User: The tail fibers protein has just one tryptophan, and it lies within the site this minibinder is meant to cover. Here are the sequences.
Target: MSLNLTQLGYRKLHSHVATVLHSGTHQIVFQKKNGDIRVIQGTLDPGVLAQKLGDAFDETSVRVIDESVKTSLPVYDVELNDWRSFSLDNVIGIDGININTLLKHAQINLEEE
Starting binder, 78 residues: NNAALAEEDAEKLELLKKFARRNMPYYMTYYSNDESIVEALLAAFERYLKKKGKSKMSPKLKEEAKKYLYSMLDAMEY

Backbone model:
């Protein structure tokens, strides 16, 4: 299930998904490398992370990231109480919004040249 | 006492492992360079030790900490 985006496309999708997950907890549906479908309640919200992790969570050194072409994204699974990672190529949906709509929200044109 | 020194370093290493598991994936979201991630986490861990009233890591312990953090980064790639 590869999206075959440009480097700019992956940057935009990574940034958009990270931004969505930065605010609150979200239902994420993705396919694992072994083919299994996983549904999690995931977050990157620093307020939620501080609440879950206590004084052992320190965001002080985190700053605006240089341009990254990552195809995977870590997320804190609040039901597992642990971190997970998923590939952007394997995202099925977030909060019931499917991947094609997420791409439109991230301003990614799949027909771009 | 050599046993006391070993216990303090072992305690700090276990604290580092727990700290890194709680923080590293968040840093991985916002940094693209492994060295930047490791250095930011070490700095954050030194702040955590200070909050807990503990002394800084020895140079030897810091080198062990770096090895662990790089190994952890490699294991966390999706």
């Amino acid at each position: 299930m590869s999206l075959n985006l440009t480097q700019l496309g992956y940057r935009k999708l990574h940034s958009h998904v990270a931004t969505v997950l930065h605010s609150g907890t979200h239902q994420i549906v993705f396919q694992k490398k072994n083919g299994d479908i996983r549904v999690i309640q995931g977050t990157l919200d620093p307020g939620v992370l501080a609440q879950k992790l206590g004084d052992a969570f320190d965001e002080t050194s985190v700053r605006v990231i240089d341009e990254s072409v990552k195809t995977s994204l870590p997320v804190y699974d609040v039901e597992l109480n642990d971190w997970r990672s998923f590939s952007l190529d394997n995202v099925i949906g977030i909060d019931g919004i499917n991947i094609n709509t997420l791409l439109k929200h991230a301003q990614i044109n799949l027909e771009e040249e | 006492n050599n046993a006391a020194l070993a216990e303090e370093d072992a305690e700090k290493l276990e604290l580092l492992k727990k700290f890194a598991r709680r923080n590293m994936p968040y840093y991985m979201t916002y940094y693209s360079n492994d060295e930047s991630i490791v250095e930011a986490l070490l700095a954050a861990f030194e702040r955590y030790l200070k909050k807990k009233g503990k002394s800084k890591m020895s140079p030897k312990l810091k080198e062990e900490a770096k090895k662990y953090l790089y190994s952890m980064l490699d294991a966390m790639e999706y």
What should I know before we go through the mutations?

Model: The poses and binding outcomes here all come from computation; none has been measured at the bench. The tryptophan is target Trp83, on a strand. Near it are the target's nonpolar Leu49, Leu53, Ala56 and Phe57, along with acidic Asp55, Asp58 and Glu59. I'll call the best design so far "the template".

User: The first mutation is R22I, on the binder's helix 1. The starting design has no reliable modelled placement, so I can't say what Arg22 touches. How does predicted affinity change?

Model: Predicted affinity rises by a large margin, and R22I becomes the template. Ile22 now nestles against target Leu53, Ala56 and Phe57, and its backbone hydrogen-bonds to target Trp83. A likely reason is that a nonpolar side chain suits this greasy patch better than a charged one.

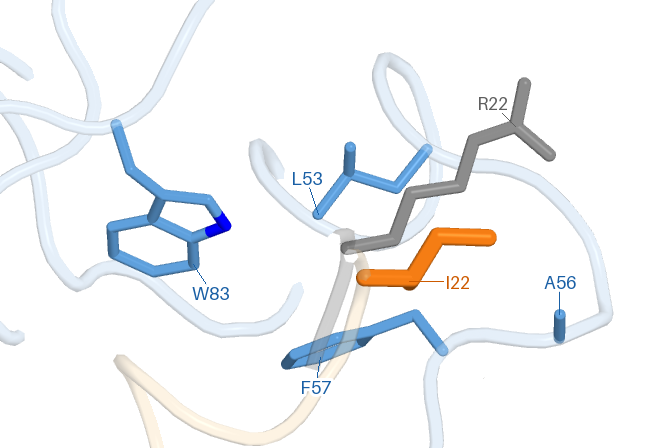
Close-up of R22I, with the old side chain in gray, the new one in orange and target residues Leu53, Ala56, Phe57 and Trp83 in blue. Here and below, any dashes link polar atoms that lie close in one sampled model; the text counts only contacts that most of the models share.

User: Next is T29V, further along helix 1. Thr29 rests on target Pro74. Is the mutation a help, a hindrance, or neither?

Model: A help, by prediction, and a clear one; T29V joins the template. Val29 keeps Pro74 and adds target Leu44 and Leu73. Swapping a hydroxyl for a methyl probably suits these nonpolar neighbors. Elsewhere, binder Tyr31 picks up target Arg63, while binder Tyr78 lets go of Pro74.

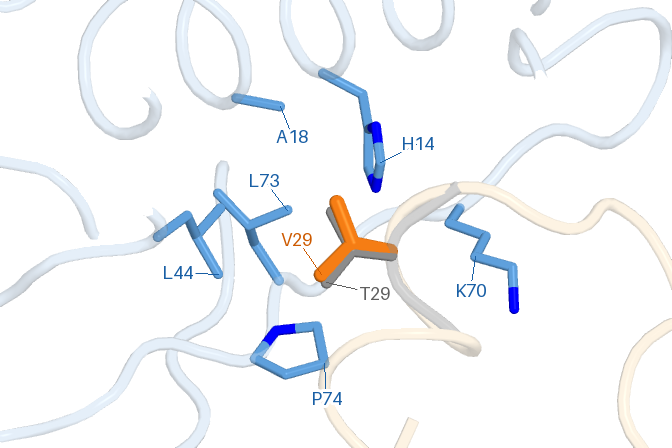
Close-up of T29V beside target residues His14, Ala18, Leu44, Lys70, Leu73 and Pro74.

User: Back to position 22 with I22W. Ile22 sits against target Leu53, Ala56 and Phe57, with its backbone bonded to Trp83. Where does this design land relative to the template?

Model: Far below it, according to the predictions, so Ile22 stays. The model no longer finds a dependable placement, which leaves no new contacts to read. Tryptophan is nonpolar enough, so its bulk is the likelier problem.

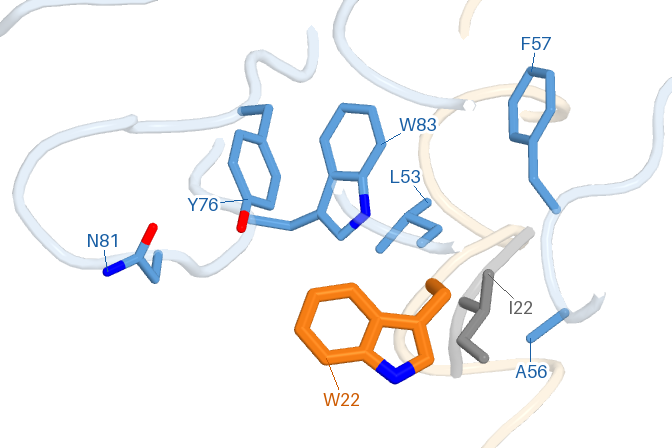
Close-up of I22W beside target residues Leu53, Ala56, Phe57, Tyr76, Asn81 and Trp83.

User: Now Y78L, in the loop at the binder's tail end. Tyr78 has no lasting contact with the target in the template. Which of the two is expected to bind more tightly?

Model: Neither; they look equivalent in the predictions, and the template stays as it is. Leu78 finds no lasting contact either, which fits the flat result. One backbone hydrogen bond, from binder Met28 to target Lys70, disappears without a visible penalty.

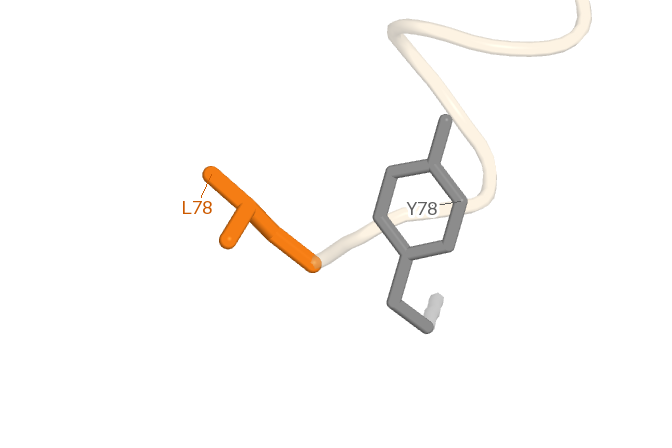
Close-up of Y78L, with the old binder laid onto the new pose; no target residue is close enough to be drawn.

User: P25E is next, on helix 1, where Pro25 lies against target Trp83. I'm tempted to drop it. Would I miss a better binder?

Model: No, drop it; predicted binding declines, and Pro25 is kept. Glu25 still reaches Trp83 and also meets target Pro74, so lost contact isn't the explanation. Perhaps a charged side chain is a poor match for two such nonpolar surfaces.

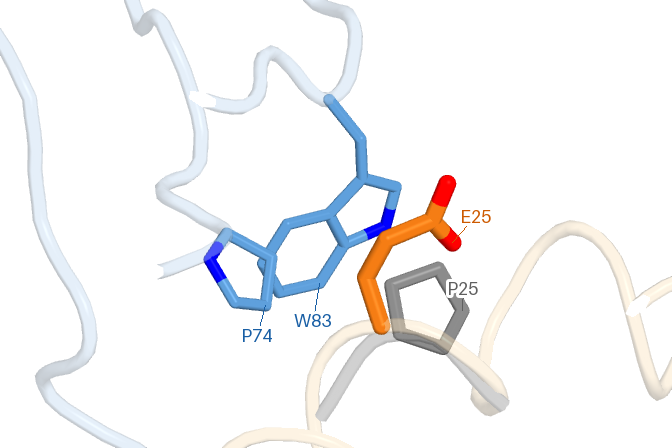
Close-up of P25E beside target residues Pro74 and Trp83.

User: The next design combines N23I/Y27S/K52N. On helix 1, Asn23 hydrogen-bonds to the backbone of target Ala56 and Asp58 and touches Phe57, while Tyr27 hydrogen-bonds to the backbone of Asp58. On helix 2, Lys52 forms a salt bridge with target Asp55. What happens to predicted affinity?

Model: It falls a long way, and none of the three is carried forward. No trustworthy pose remains. The mutations remove polar or charged groups that were all engaged, which may be why, but the design can't say which loss matters most.

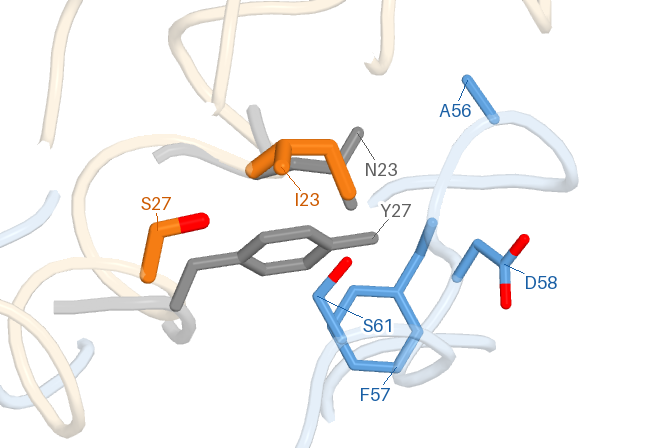
Close-up of N23I and Y27S beside target residues Ala56, Phe57, Asp58 and Ser61.

User: A44V is on helix 2, where Ala44 touches target Asp58. Help, hindrance, or neither?

Model: A hindrance, by prediction, so Ala44 stays. Val44 still touches Asp58, but the surroundings shift: binder Asn23 loses Phe57, Tyr26 loses target Val62, and Tyr31 loses its hydrogen bond to the backbone of target Ser61. Binder Ser32 and Arg47 gain contacts in return. The extra bulk may be what disturbs the fit.

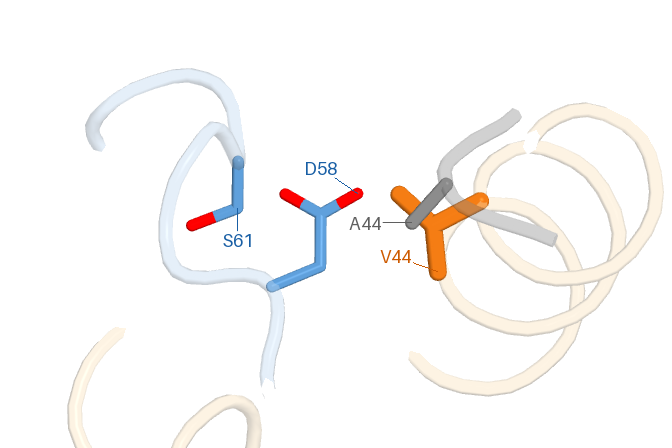
Close-up of A44V beside target residues Asp58 and Ser61.

User: Then N23D/Y27F/S32G. Asn23 and Tyr27 hold the target backbone at Ala56 and Asp58 as before. In the loop after helix 1, Ser32 hydrogen-bonds to target Asp66 and, through its backbone, to Ser68. Where does this one land?

Model: Far below the template in the predictions, and all three mutations are left behind. Again the model offers no placement to trust. Asp23 would bring negative charge close to target Asp58, and Phe27 lacks the hydroxyl that tyrosine used. Either could contribute, but they aren't separated here.

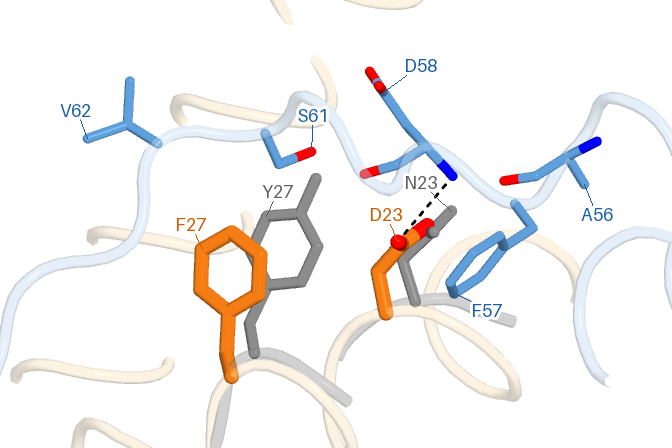
Close-up of N23D and Y27F beside target residues Ala56, Phe57, Asp58, Ser61 and Val62.

User: N23R/V29Q/Y78F comes next. Asn23 has the contacts already described, Val29 lies against target Leu44, Leu73 and Pro74, and Tyr78 touches nothing lasting. Which is predicted to bind more tightly, this design or the template?

Model: The template, by a wide margin, so it stands unchanged. The interface can't be placed with any confidence. Gln29 would put a polar side chain among nonpolar residues, and Arg23 is much larger than asparagine; the blame can't be divided between them.

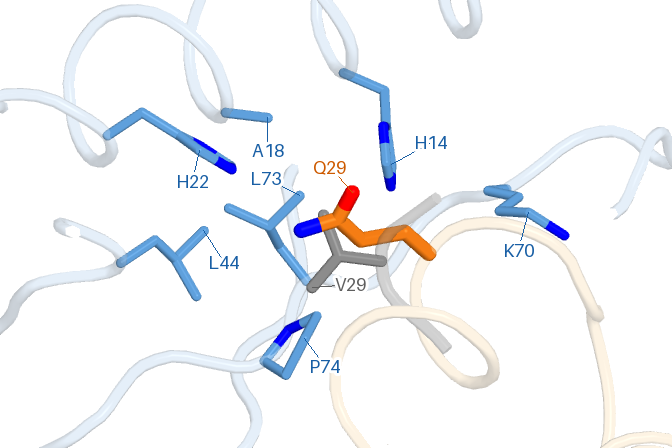
Close-up of V29Q beside target residues His14, Ala18, His22, Leu44, Lys70, Leu73 and Pro74.

User: How about A3L/S32G/A44G? Ala3, in a loop, has no lasting target contact. Ser32 bonds with target Asp66 and Ser68, and Ala44 touches Asp58. If I skip this design, do I miss a better binder?

Model: No, it is predicted to bind about the same, and the template doesn't change. Leu3 finds no lasting contact, while Gly32 and Gly44 keep only faint ones. The model apparently tolerates losing the Ser32 side chain in this combination, though one change could be masking another.

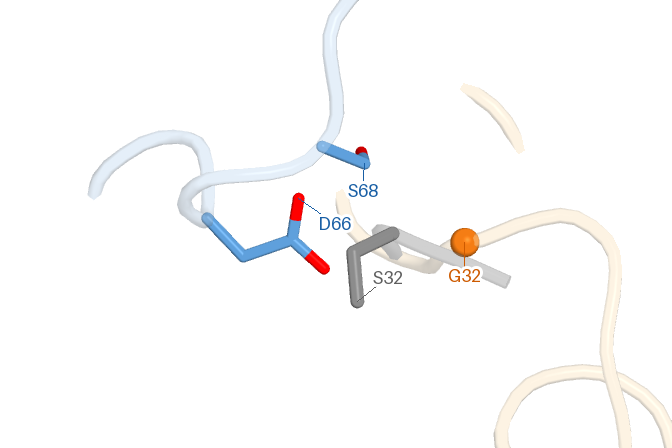
Close-up of S32G beside target residues Asp66 and Ser68.

User: Now Y26K/S32V/R47M. Tyr26, on helix 1, touches target Leu44, Leu49, Phe57, Glu59, Val62 and Trp83. Ser32 is as before. Arg47, on helix 2, pairs with Asp58, touches Thr60 and hydrogen-bonds to Ser61. How does predicted affinity change?

Model: It drops steeply, and the template is kept. Lys26 forms a salt bridge with Asp58 and hydrogen bonds to the backbone of Asp58 and Thr60, but gives up the broad tyrosine contact. Met47 makes no lasting contact, and Val32 only grazes Ser68 and Lys70. The new charge pairing evidently doesn't compensate for the combined losses.

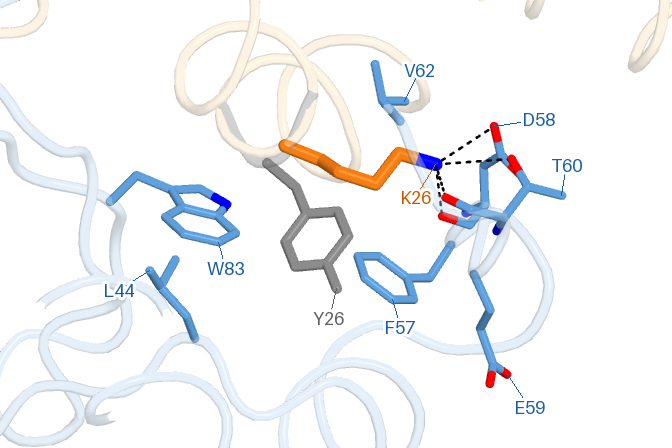
Close-up of Y26K beside target residues Leu44, Phe57, Asp58, Glu59, Thr60, Val62 and Trp83.

User: Next, Y26I/Y30Q/Y31Q. Tyr26 has that same broad contact. Tyr30, also on helix 1, touches target Val62, and Tyr31, just beyond it, meets Ser61, Val62 and Arg63 and bonds to the backbone of Ser61. What's the verdict?

Model: A serious hindrance, by prediction, and none of it is adopted. Ile26 keeps only Leu49 and Phe57, and Gln31 keeps nothing lasting. Gln30 does hold Val62 and gains Arg63. Losing aromatic surface is a reasonable suspect, but three tyrosines changed at once.

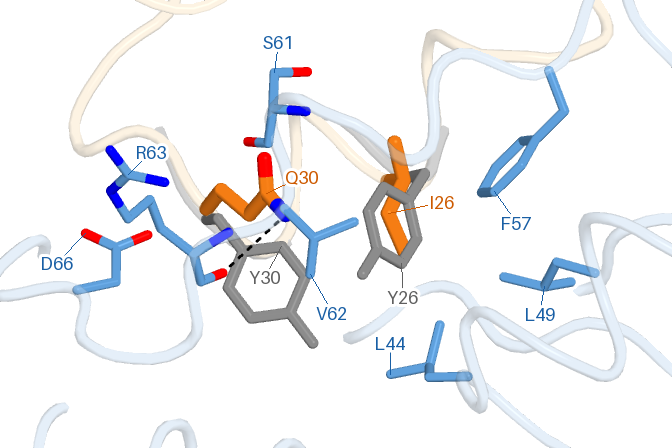
Close-up of Y26I and Y30Q beside target residues Leu44, Leu49, Phe57, Ser61, Val62, Arg63 and Asp66.

User: Position 25 again, with P25G. Pro25 lies against target Trp83. Where does the design land?

Model: Below the template in predicted binding, so Pro25 remains. Gly25 makes only light contact with Trp83 and Pro74. With no side chain, it probably offers the tryptophan too little surface.

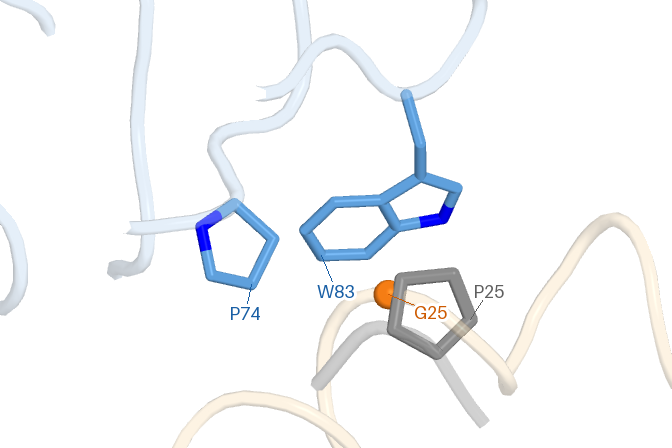
Close-up of P25G beside target residues Pro74 and Trp83.

User: Then N23A/Y27E/Y78A. Asn23 and Tyr27 still hold the backbone at Ala56 and Asp58, and Tyr78 is idle. Which should bind more tightly, this or the template?

Model: The template, and by a large predicted margin; it carries on unchanged. Ala23 has only a slight touch on Ala56. Glu27 gains a salt bridge with target Arg63 but no longer bonds to the Asp58 backbone. Binder Ile22 and Tyr26 also lose contacts. The new salt bridge seems unable to cover the losses.

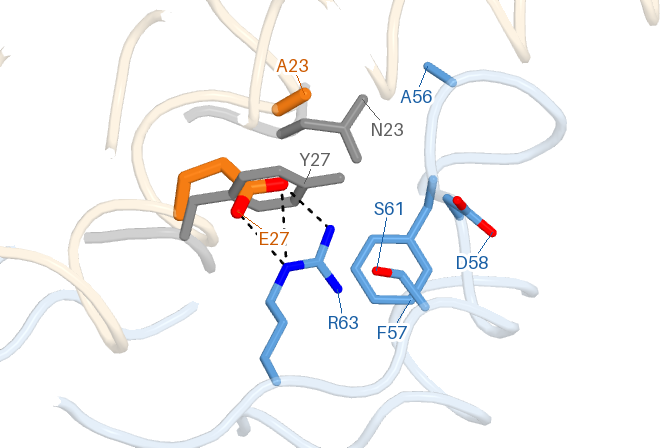
Close-up of N23A and Y27E beside target residues Ala56, Phe57, Asp58, Ser61 and Arg63.

User: V29H is a single mutation at the spot where Val29 meets target Leu44, Leu73 and Pro74. Would dropping it cost me a better binder?

Model: No, drop it; predicted binding is far weaker, and Val29 stays. His29 touches target His22 and Pro74 but loses both leucines. Binder Tyr26 gains a hydrogen bond to His22, which doesn't rescue the design. A more polar ring is probably a poor substitute for valine here.

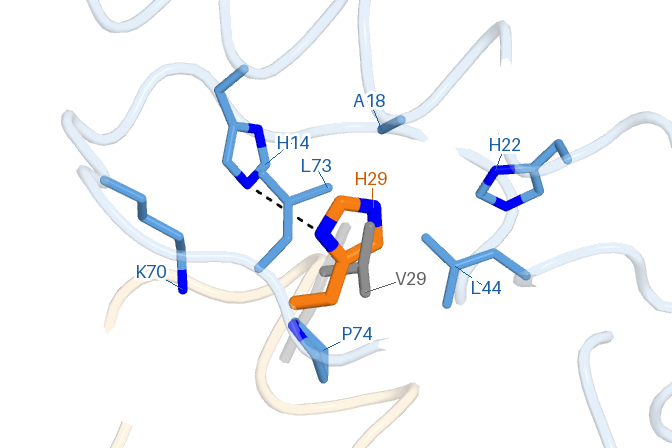
Close-up of V29H beside target residues His14, Ala18, His22, Leu44, Lys70, Leu73 and Pro74.

User: And S32G/N33P/K51R? Ser32 bonds with target Asp66 and Ser68, its loop neighbor Asn33 touches nothing lasting, and Lys51, on helix 2, hydrogen-bonds to the backbone of Asp55. What happens to predicted affinity?

Model: It rises clearly, and all three mutations enter the template. Arg51 keeps the Asp55 bond and adds a salt bridge with Asp58, a sensible match of opposite charges. Gly32 loses its lasting contacts, and Pro33 only skims Ser68. Binder Tyr26 and Tyr30 now reach His22, and Tyr78 reaches Lys70. The gain belongs to the trio; no single mutation can claim it.

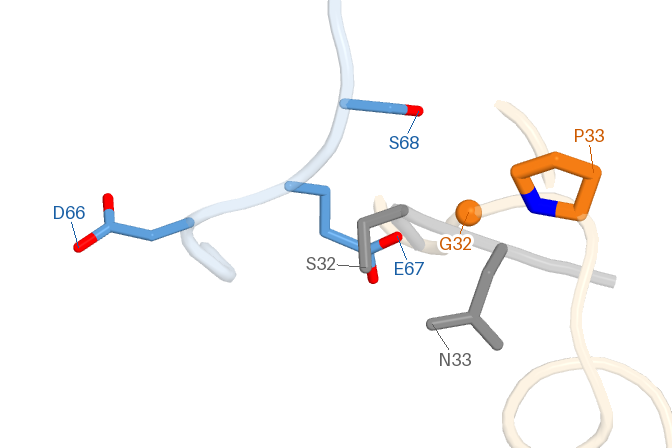
Close-up of S32G and N33P beside target residues Asp66, Glu67 and Ser68.

User: So which design finishes on top, and what does this target want from a binder?

Model: The last one, carrying R22I/T29V/S32G/N33P/K51R, is the overall best and is predicted to bind far better than the start.
Final binder: NNAALAEEDAEKLELLKKFARINMPYYMVYYGPDESIVEALLAAFERYLKRKGKSKMSPKLKEEAKKYLYSMLDAMEY

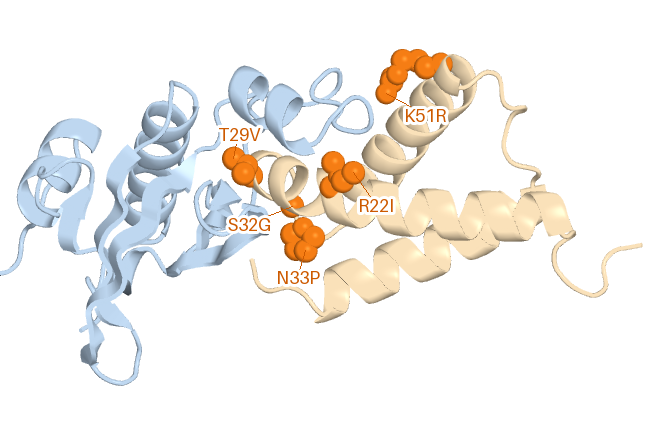
The whole final complex, with the target in pale blue, the binder in pale orange and the side chains that differ from the start as orange spheres.

The predictions favor a helix 1 with a nonpolar face. Position 22 wants a mid-sized nonpolar side chain such as isoleucine, for Leu53, Ala56 and Phe57; avoid arginine and tryptophan. Position 29 wants valine against Leu44, Leu73 and Pro74; threonine is weaker, and histidine much worse. Proline suits position 25, beside Trp83, better than glutamate or glycine.

Tyr26 supplies broad aromatic contact, while Asn23 and Tyr27 hold the target's backbone at Ala56 and Asp58. Every design that altered them was predicted to do far worse, but always with several mutations together, so their separate importance is likely rather than shown.

On helix 2, basic side chains at 47, 51 and 52 answer the target's Asp55 and Asp58, again on evidence from combinations. Keep position 44 small, since valine there is predicted to hurt. Position 78 looks forgiving: leucine changes little. Glycine at 32 can be accommodated in some combinations, even though it gives up contacts. Above all, avoid trading the nonpolar or backbone-holding residues of helix 1 for a new salt bridge; where that happened, the predictions got worse.